Fitting a helical minibinder to arsenate reductase

A protein surface made mostly of loop poses a mixed chemical problem: greasy side chains lie among charges and exposed backbone groups, and a binder has to cover them while making up for the water it displaces. The site here is such a surface, on arsenate reductase from Pseudoscardovia.

The target sequence is MNTKNPMDTGNSLDTGSPTIQNGAEDHSSERKTGERIVAFICTHNACRSQIAQAIAEHYQASDRRYAEFRFASAGTDIADSINPDAVRVLRDSRGIDMVARGQSPKTIGQIPAPDVAISMGCGVRCPFIGRPFDADWELDDPTGGTEEDFLRCIERIDSLVQHIPELYGRPSAQ

The starting minibinder, 77 residues long, is MKKYLSKYLKSEEDYEIIIGNLEYGLKLALGGGEISEENIDELKSMVDDYFEKNKNPSNLEVNAAEFEMVQEVKKLA

Predicted complex (target, then binder):
């Protein structure tokens, strides 16, 4: 048997309770024991927070330090779709296709209640989202900017995501 | 008000925005119930005290403080 144990340990679908919750997912609908929800928040959930989710999930696919997390993203005033320049530049520079991954803008109420809430940038004031933010990444919004603006944003996000296991993971056994 | 001017609280307008955010947050915390004038006065007192003691807070520090203010007034309501 190969190493696909994590999410779907071959326990085939006996757990099949989660998908039954059509429209009734108040709490815990898909939360696994010990799972930590890390949410990336910006205003529209169309650029910075989507990129952050994509990069974090990309690391999670190959690095066990990210295995305990579940990444999500949301906005306070969501857009209709992910910014097309963000999709193109991330795909061309990092090989990550947010649309093919099924990402889309979501409101805060459409994601699980986060254990860690990270703002992409509060500007002058952080909005009240029903809980305090644990971090503010202070990213410039590349929307409407040049390809270089998007590349800088992606590089900053990549660097910040690499610290997530150290900052928000369970203490490692020493 | 003017004694609270800082990097974060640069004007009377900024103060009113903070108070508005706190009123909204308290209303949510109370399940949409009415907010009394006494609750509003308590929030203002907490804001005044916070910025008297904290002259150069970060955005994140203020965000955390605002949440704590709402929770404290909720306990009294």
């Amino acid at each position: 048997m190969n190493t696909k144990n994590p999410m779907d340990t071959g326990n085939s679908l006996d757990t099949g309770s989660p998908t039954i919750q059509n429209g009734a997912e108040d709490h815990s609908s898909e939360r696994k024991t010990g799972e930590r929800i890390v949410a990336f928040i910006c205003t529209h959930n169309a650029c910075r927070s989507q990129i952050a989710q994509a990069i974090a999930e990309h690391y999670q696919a190959s690095d066990r330090r990210y295995a305990e997390f579940r990444f999500a993203s949301a906005g306070t005033d969501i857009a209709d779709s992910i910014n097309p320049d963000a999709v193109r530049v991330l795909r061309d520079s990092r090989g990550i296709d947010m649309v093919a991954r099924g990402q889309s803008p979501k409101t805060i109420g459409q994601i699980p209640a986060p254990d860690v809430a990270i703002s992409m940038g509060c500007g002058v004031r952080c909005p009240f989202i029903g809980r305090p933010f644990d971090a503010d990444w202070e990213l410039d919004d590349p929307t409407g900017g040049t390809e270089e603006d998007f590349l800088r944003c992606i590089e900053r996000i990549d660097s910040l995501v690499q610290h997530i296991p150290e900052l928000y993971g369970r203490p490692s056994a020493q | 008000m003017k004694k609270y001017l800082s990097k974060y609280l640069k004007s009377e307008e900024d103060y009113e925005i903070i108070i508005g955010n706190l009123e909204y947050g308290l209303k949510l915390a109370l399940g949409g119930g009415e907010i009394s004038e006494e609750n509003i006065d308590e929030l203002k007192s907490m804001v005044d005290d916070y910025f008297e003691k904290n002259k150069n807070p970060s955005n994140l520090e203020v965000n955390a403080a605002e949440f704590e203010m709402v929770q404290e007034v909720k306990k009294l309501a």

All structures and binding effects here are computed, so however plausible, they remain unmeasured predictions.

The site lies between target residues S119 and D136, and any residue numbered above 77 belongs to the target. From the binder's first helix, D14 forms a salt bridge with R125 and I17 lies against the same arginine. From its third helix, L60 covers F133, D134 and A135, N63 hydrogen bonds to the F133 backbone, and F67 rests on F128, R131 and P132. Each design is made from the best one so far, the template.

The first design makes two swaps in helix 3, N59F and F67Y. N59 only grazes C122, G123 and D136, while F67 already has its seat on the loop. Predicted association with the target is strongly favored over the starting binder, and this becomes the template. F59 now lies against S119, G123, C126, F133 and D136, Y67 keeps the old ring's partners, and L60 gives up D134. The likeliest explanation is that phenylalanine fills a space asparagine left open, though the pair does not separate the two swaps.

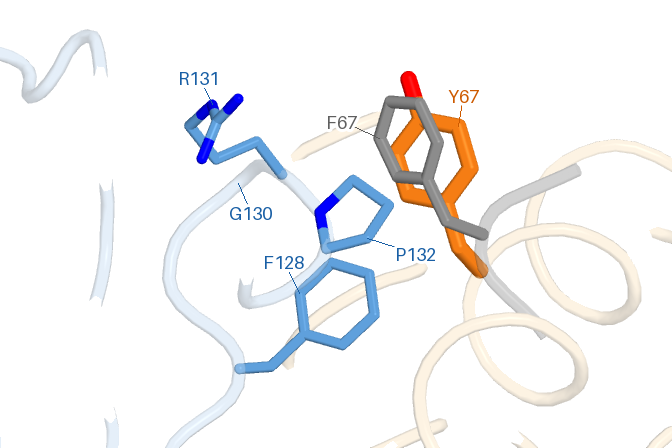
F67Y beside target F128, G130, R131 and P132, with the old side chain gray, the new one orange and the target's residues blue. These views use one predicted model apiece and draw its polar contacts as dashes; the description keeps to bonds found in a majority of the models.

Next come E66Q and V70L, also in helix 3. E66 brushes F128, and V70 sits against it. Bearing these swaps, the binder is predicted to bind less strongly, so the template stays. Both new side chains contact F128, but binder N21 loses its hydrogen bond to the C126 backbone. Extra bulk around F128 may nudge the loop away from helix 1.

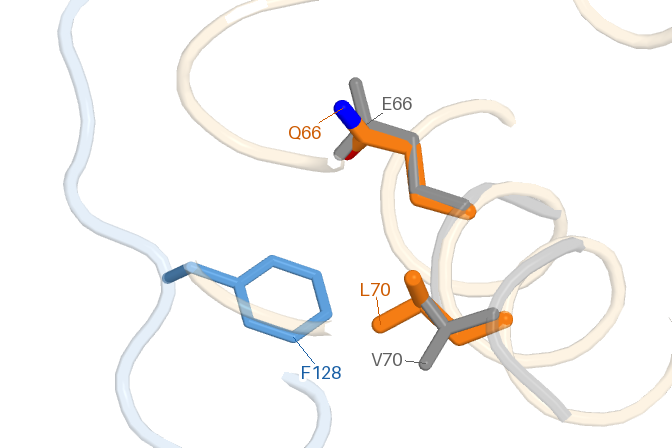
V70L and E66Q near target F128, with the old binder laid onto the new pose.

I17V in helix 1 is paired with E66T. In the template I17 spans V124 and R125, while E66 is at the edge of F128. Predicted affinity declines, and neither swap is kept. V17 retains only R125, T66 remains marginal, and binder D14 gains a salt bridge to R125. Valine is a carbon shorter, and an exposed ion pair may be poor payment for uncovering part of V124.

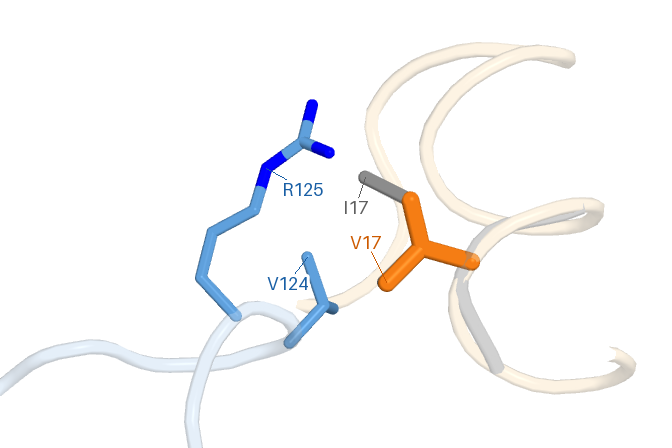
I17V with target V124 and R125.

The next design combines K27H in helix 1 with N63S in helix 3. K27 has no lasting contact with the target, and N63 bonds to the F133 backbone. Computationally, this binder compares favorably with the template and replaces it. H27 is likewise free of the target, S63 keeps the bond and also nestles against F133, and Y8, in a binder loop, gains a hydrogen bond to the G123 backbone. The smaller serine may let the surfaces settle closer, although histidine could contribute indirectly.

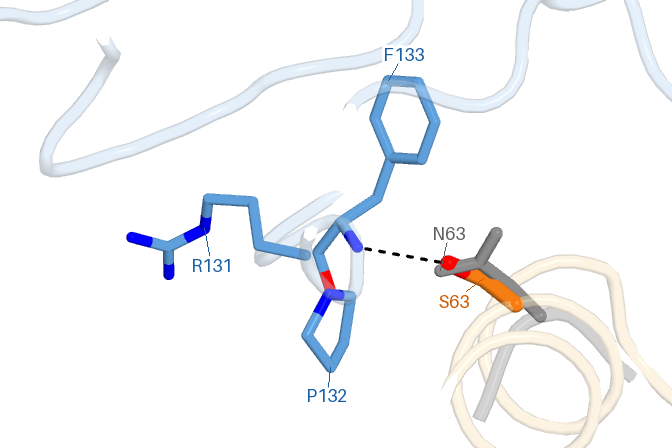
N63S with target R131, P132 and F133.

G20A and A64K enlarge one residue in each contacting helix. G20 makes no steady contact, and A64 just reaches P132. The model estimates essentially no change in binding, and the template stands. Neither replacement engages the target further, as suits peripheral positions. Binder Y8 loses its hydrogen bonds to the G123 and V124 backbone, apparently at little cost.

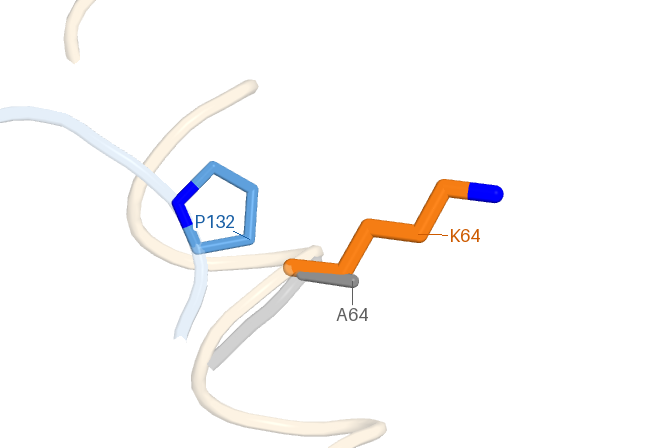
A64K next to target P132.

E13W and F59E alter both sides of the interface. E13, in helix 1, forms a salt bridge with R125, and F59 sits among S119, G123, C126, F133 and D136. For this binder, predicted association is strongly disfavored relative to the template, which is retained. No reliable bound arrangement emerges, so there are no new contacts to read. Burying a carboxylate near D136 would plausibly be costly, but the loss of the E13 charge may matter too.

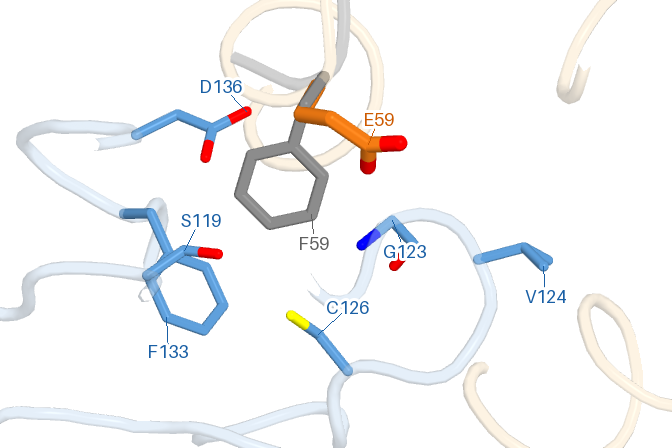
F59E laid onto the earlier design's pose, with target S119, G123, V124, C126, F133 and D136.

Another design carries N21Q in helix 1 and K75A in helix 3. N21 bonds to the C126 backbone, whereas K75 has no regular partner on the target. The binder is expected to bind with about the same strength, and the swaps are not adopted. The longer Q21 reaches the backbone of both V124 and C126, A75 stays clear, and Y8 loses its backbone bonds. One set of hydrogen bonds may simply be traded for another.

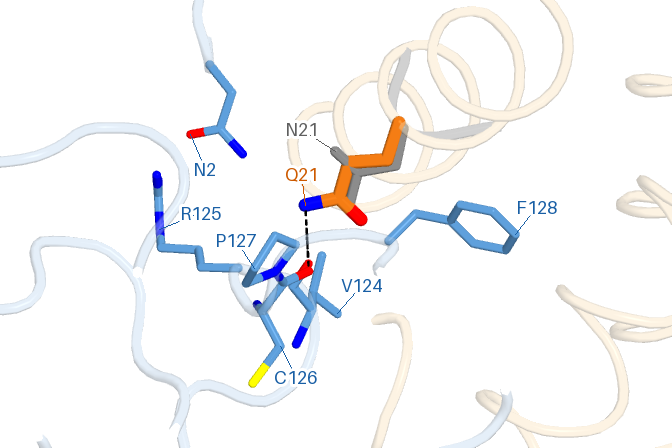
N21Q with target V124, R125, C126, P127 and F128, the old binder laid onto the new pose.

N21Q is then combined with N56D. The template's N21 holds the C126 backbone, and N56 lies in a binder loop without a steady target contact. Predicted affinity shows no real departure from the template, which remains. Q21 again bonds to V124 and C126 while Y8 lets go of its bonds, and D56 finds no partner, so the added charge seems to matter little.

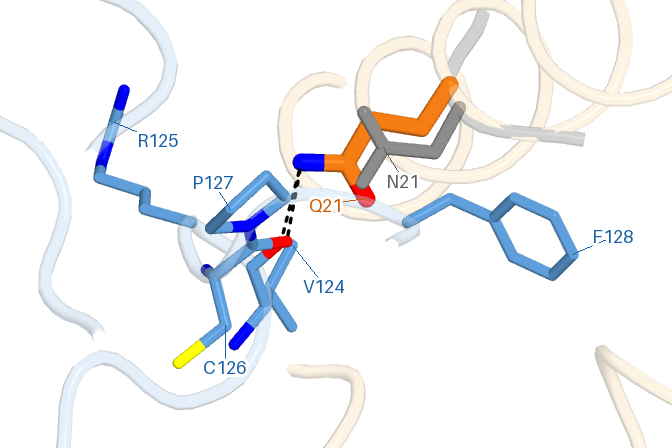
N21Q beside the target stretch from V124 to F128.

D14I and N21A replace two polar residues of helix 1. In this template D14 leans on V124, and N21 supplies the bond to C126. In the calculation, the binder compares very unfavorably with the template and is dropped. I14 still touches V124, but A21 merely skims F128 and the whole pose shifts, with Y8 losing its backbone bonds and binder L22 leaving F128. The amide at 21 probably helps hold the loop in register, though D14I may share the blame.

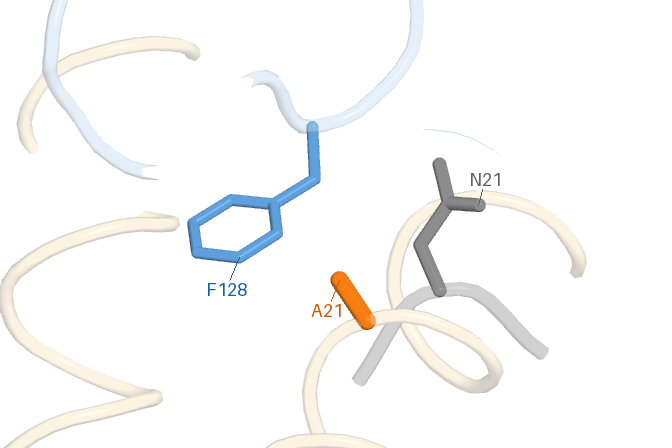
N21A and target F128, with the old binder superposed on the new pose.

N21Q and A64K now appear together, changing the residue bonded to C126 and the one that grazes P132. The model puts binding about level with the template, so nothing is carried forward. Q21 bonds to the V124 and C126 backbone, and K64 stays at the fringe. This time Y8 keeps its bonds, which suggests that glutamine's extra bond adds little even without a trade, perhaps because it only replaces one to water.

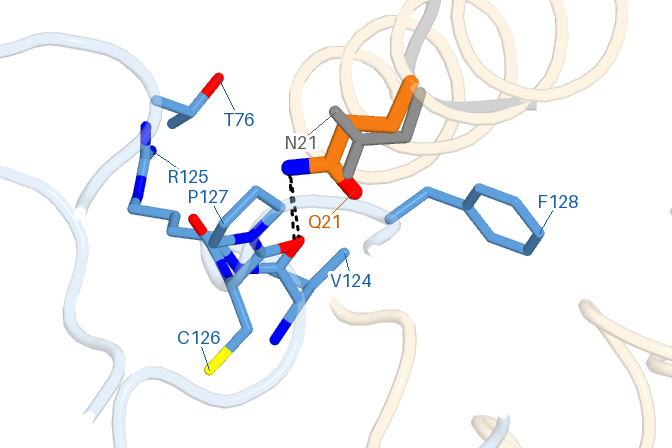
N21Q with target T76 and V124 through F128, the old binder laid onto the new pose.

The following design has Y24W in helix 1 and L60H in helix 3. Y24 makes no persistent contact, while L60 covers F133, A135 and D136. Modelled association is heavily disfavored, and the template is unchanged. W24 remains off the target. H60 bonds to the F133 backbone but loses the leucine's packing. Y8 also comes off G123 and L22 off F128, although F59 picks up A135 and Y67 picks up F128. A polar ring seems a poor substitute for leucine's nonpolar cover, but an indirect effect of tryptophan cannot be excluded.

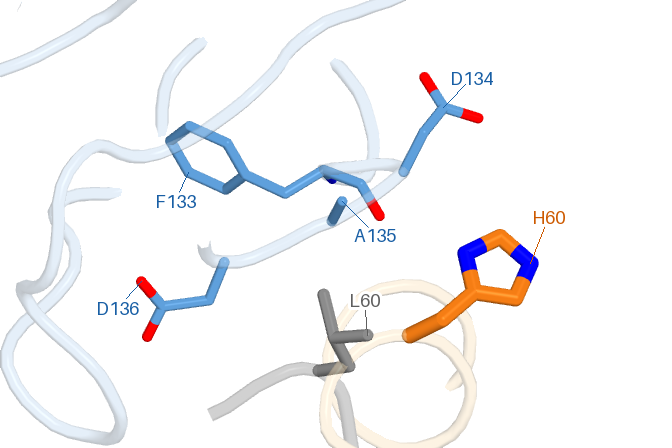
L60H with target F133, D134, A135 and D136.

I18L and Y67F come next. I18, in helix 1, touches V124, and Y67 now lies along G130, R131 and P132. With these swaps, the binder holds the target with essentially unchanged predicted strength, and the template is kept. Both replacements preserve those contacts, while L22 slips off F128. The tyrosine hydroxyl thus looks dispensable, which points to N59F as the likelier source of the first design's gain.

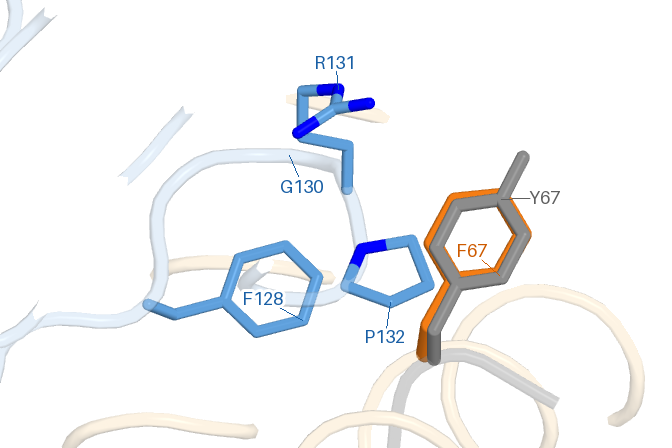
Y67F with target F128, G130, R131 and P132.

F59K and E66M both fall in helix 3. F59 contacts S119, G123, C126, F133 and D136, and E66 hardly reaches F128. Computed affinity falls far below that of the template, which stays. K59 forms a salt bridge with D136 but keeps only G123 among its packing partners. M66 remains marginal, and F128 gains Y67 while losing L22. Even a complementary charge apparently cannot replace a broad aromatic face, consistent with the result for the design with glutamate here.

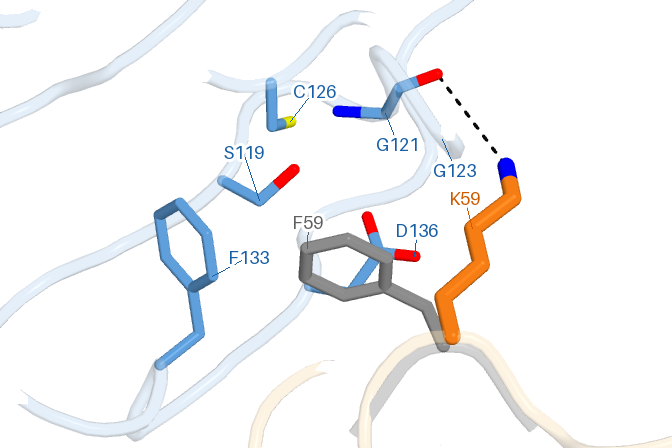
F59K among target S119, G121, G123, C126, F133 and D136.

Y8S, in the binder loop, is tried with E66V. Y8 both lies against G123 and V124 and bonds to their backbone, while E66 skirts F128. Computationally, this binder fares much worse than the template and is set aside. S8 scarcely reaches V124, V66 stays peripheral, L60 loses D136 and Y67 gains F128. Since other designs shed the Y8 hydrogen bonds without penalty, the ring's packing is probably the greater loss. Valine, a weak helix former, may add to it.

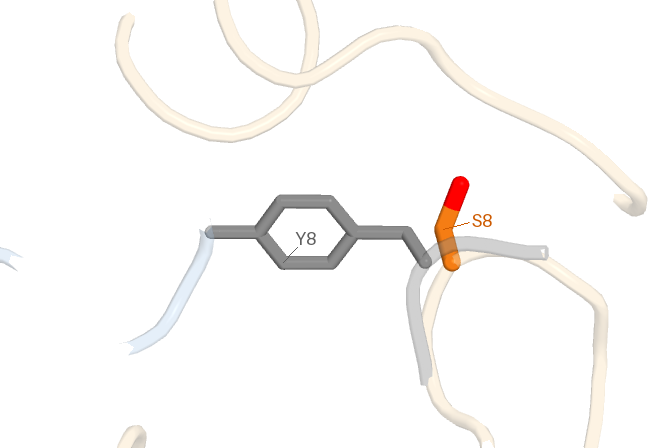
Y8S with the old binder laid onto the new pose, and no target residue near enough to be drawn.

N21Y and L22V change neighbors in helix 1, where N21 bonds to the C126 backbone and L22 rests on F128. The model estimates that the pair diminishes binding, and the template holds. Y21 bonds to the R125 backbone and lies along R125, C126 and P127, but V22 has no steady contact, and Y8 loses its backbone bonds and its packing on G123. The large ring may win its contacts at the expense of Y8, while valine seems too short for F128.

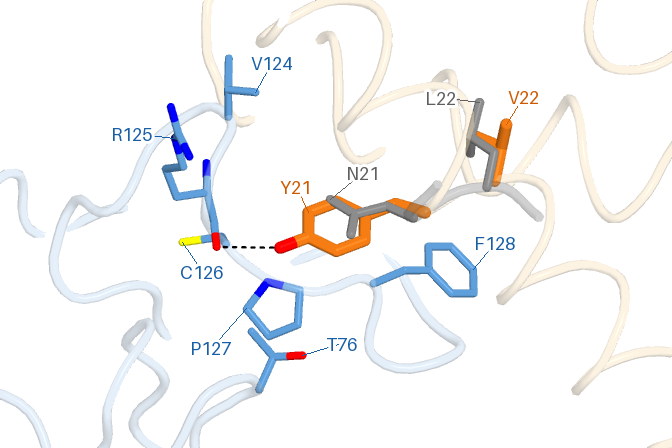
N21Y and L22V with target T76 and V124 through F128.

The best design overall is the fourth, which carries K27H, N59F, N63S and F67Y and is predicted to bind far better than the start.

Its sequence is MKKYLSKYLKSEEDYEIIIGNLEYGLHLALGGGEISEENIDELKSMVDDYFEKNKNPSFLEVSAAEYEMVQEVKKLA

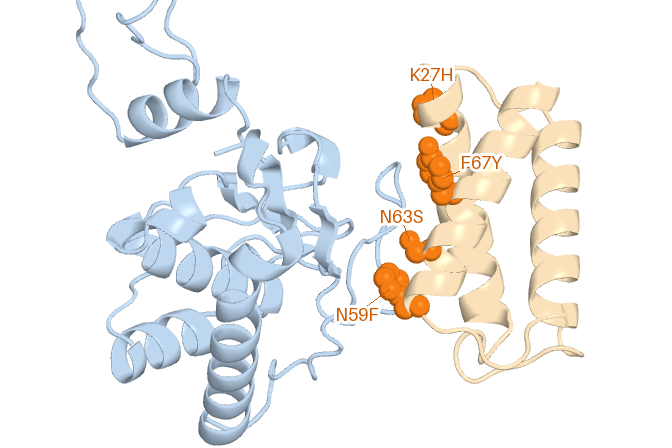
The final complex, with the target pale blue, the binder pale orange and the side chains that differ from the start as orange spheres.

The predictions favor a binder that covers this loop with well fitted nonpolar side chains and meets its backbone with compact polar ones. On binder helix 3, that means phenylalanine at 59, leucine at 60, serine at 63 for the F133 backbone, either phenylalanine or tyrosine at 67, and valine at 70 against F128. Across the interface, they favor tyrosine at 8 over G123 and V124, isoleucine at 17, isoleucine or leucine at 18, and either asparagine or glutamine at 21 for the C126 backbone. E13 pairs with R125, D14 touches V124 and L22 meets F128, while binder positions 20, 56, 64 and 75 appear tolerant of the swaps tried.

Because the swaps come in pairs, the warnings are inferences. The predictions argue against a charge at 59, histidine at 60, shorter side chains at 8 or 17, removing the amide at 21, and extra bulk around F128. Every design replacing E66 also fares worse, so it is prudent to keep despite its slight contact. Above all, they disfavor giving up close packing in exchange for a new hydrogen bond or salt bridge.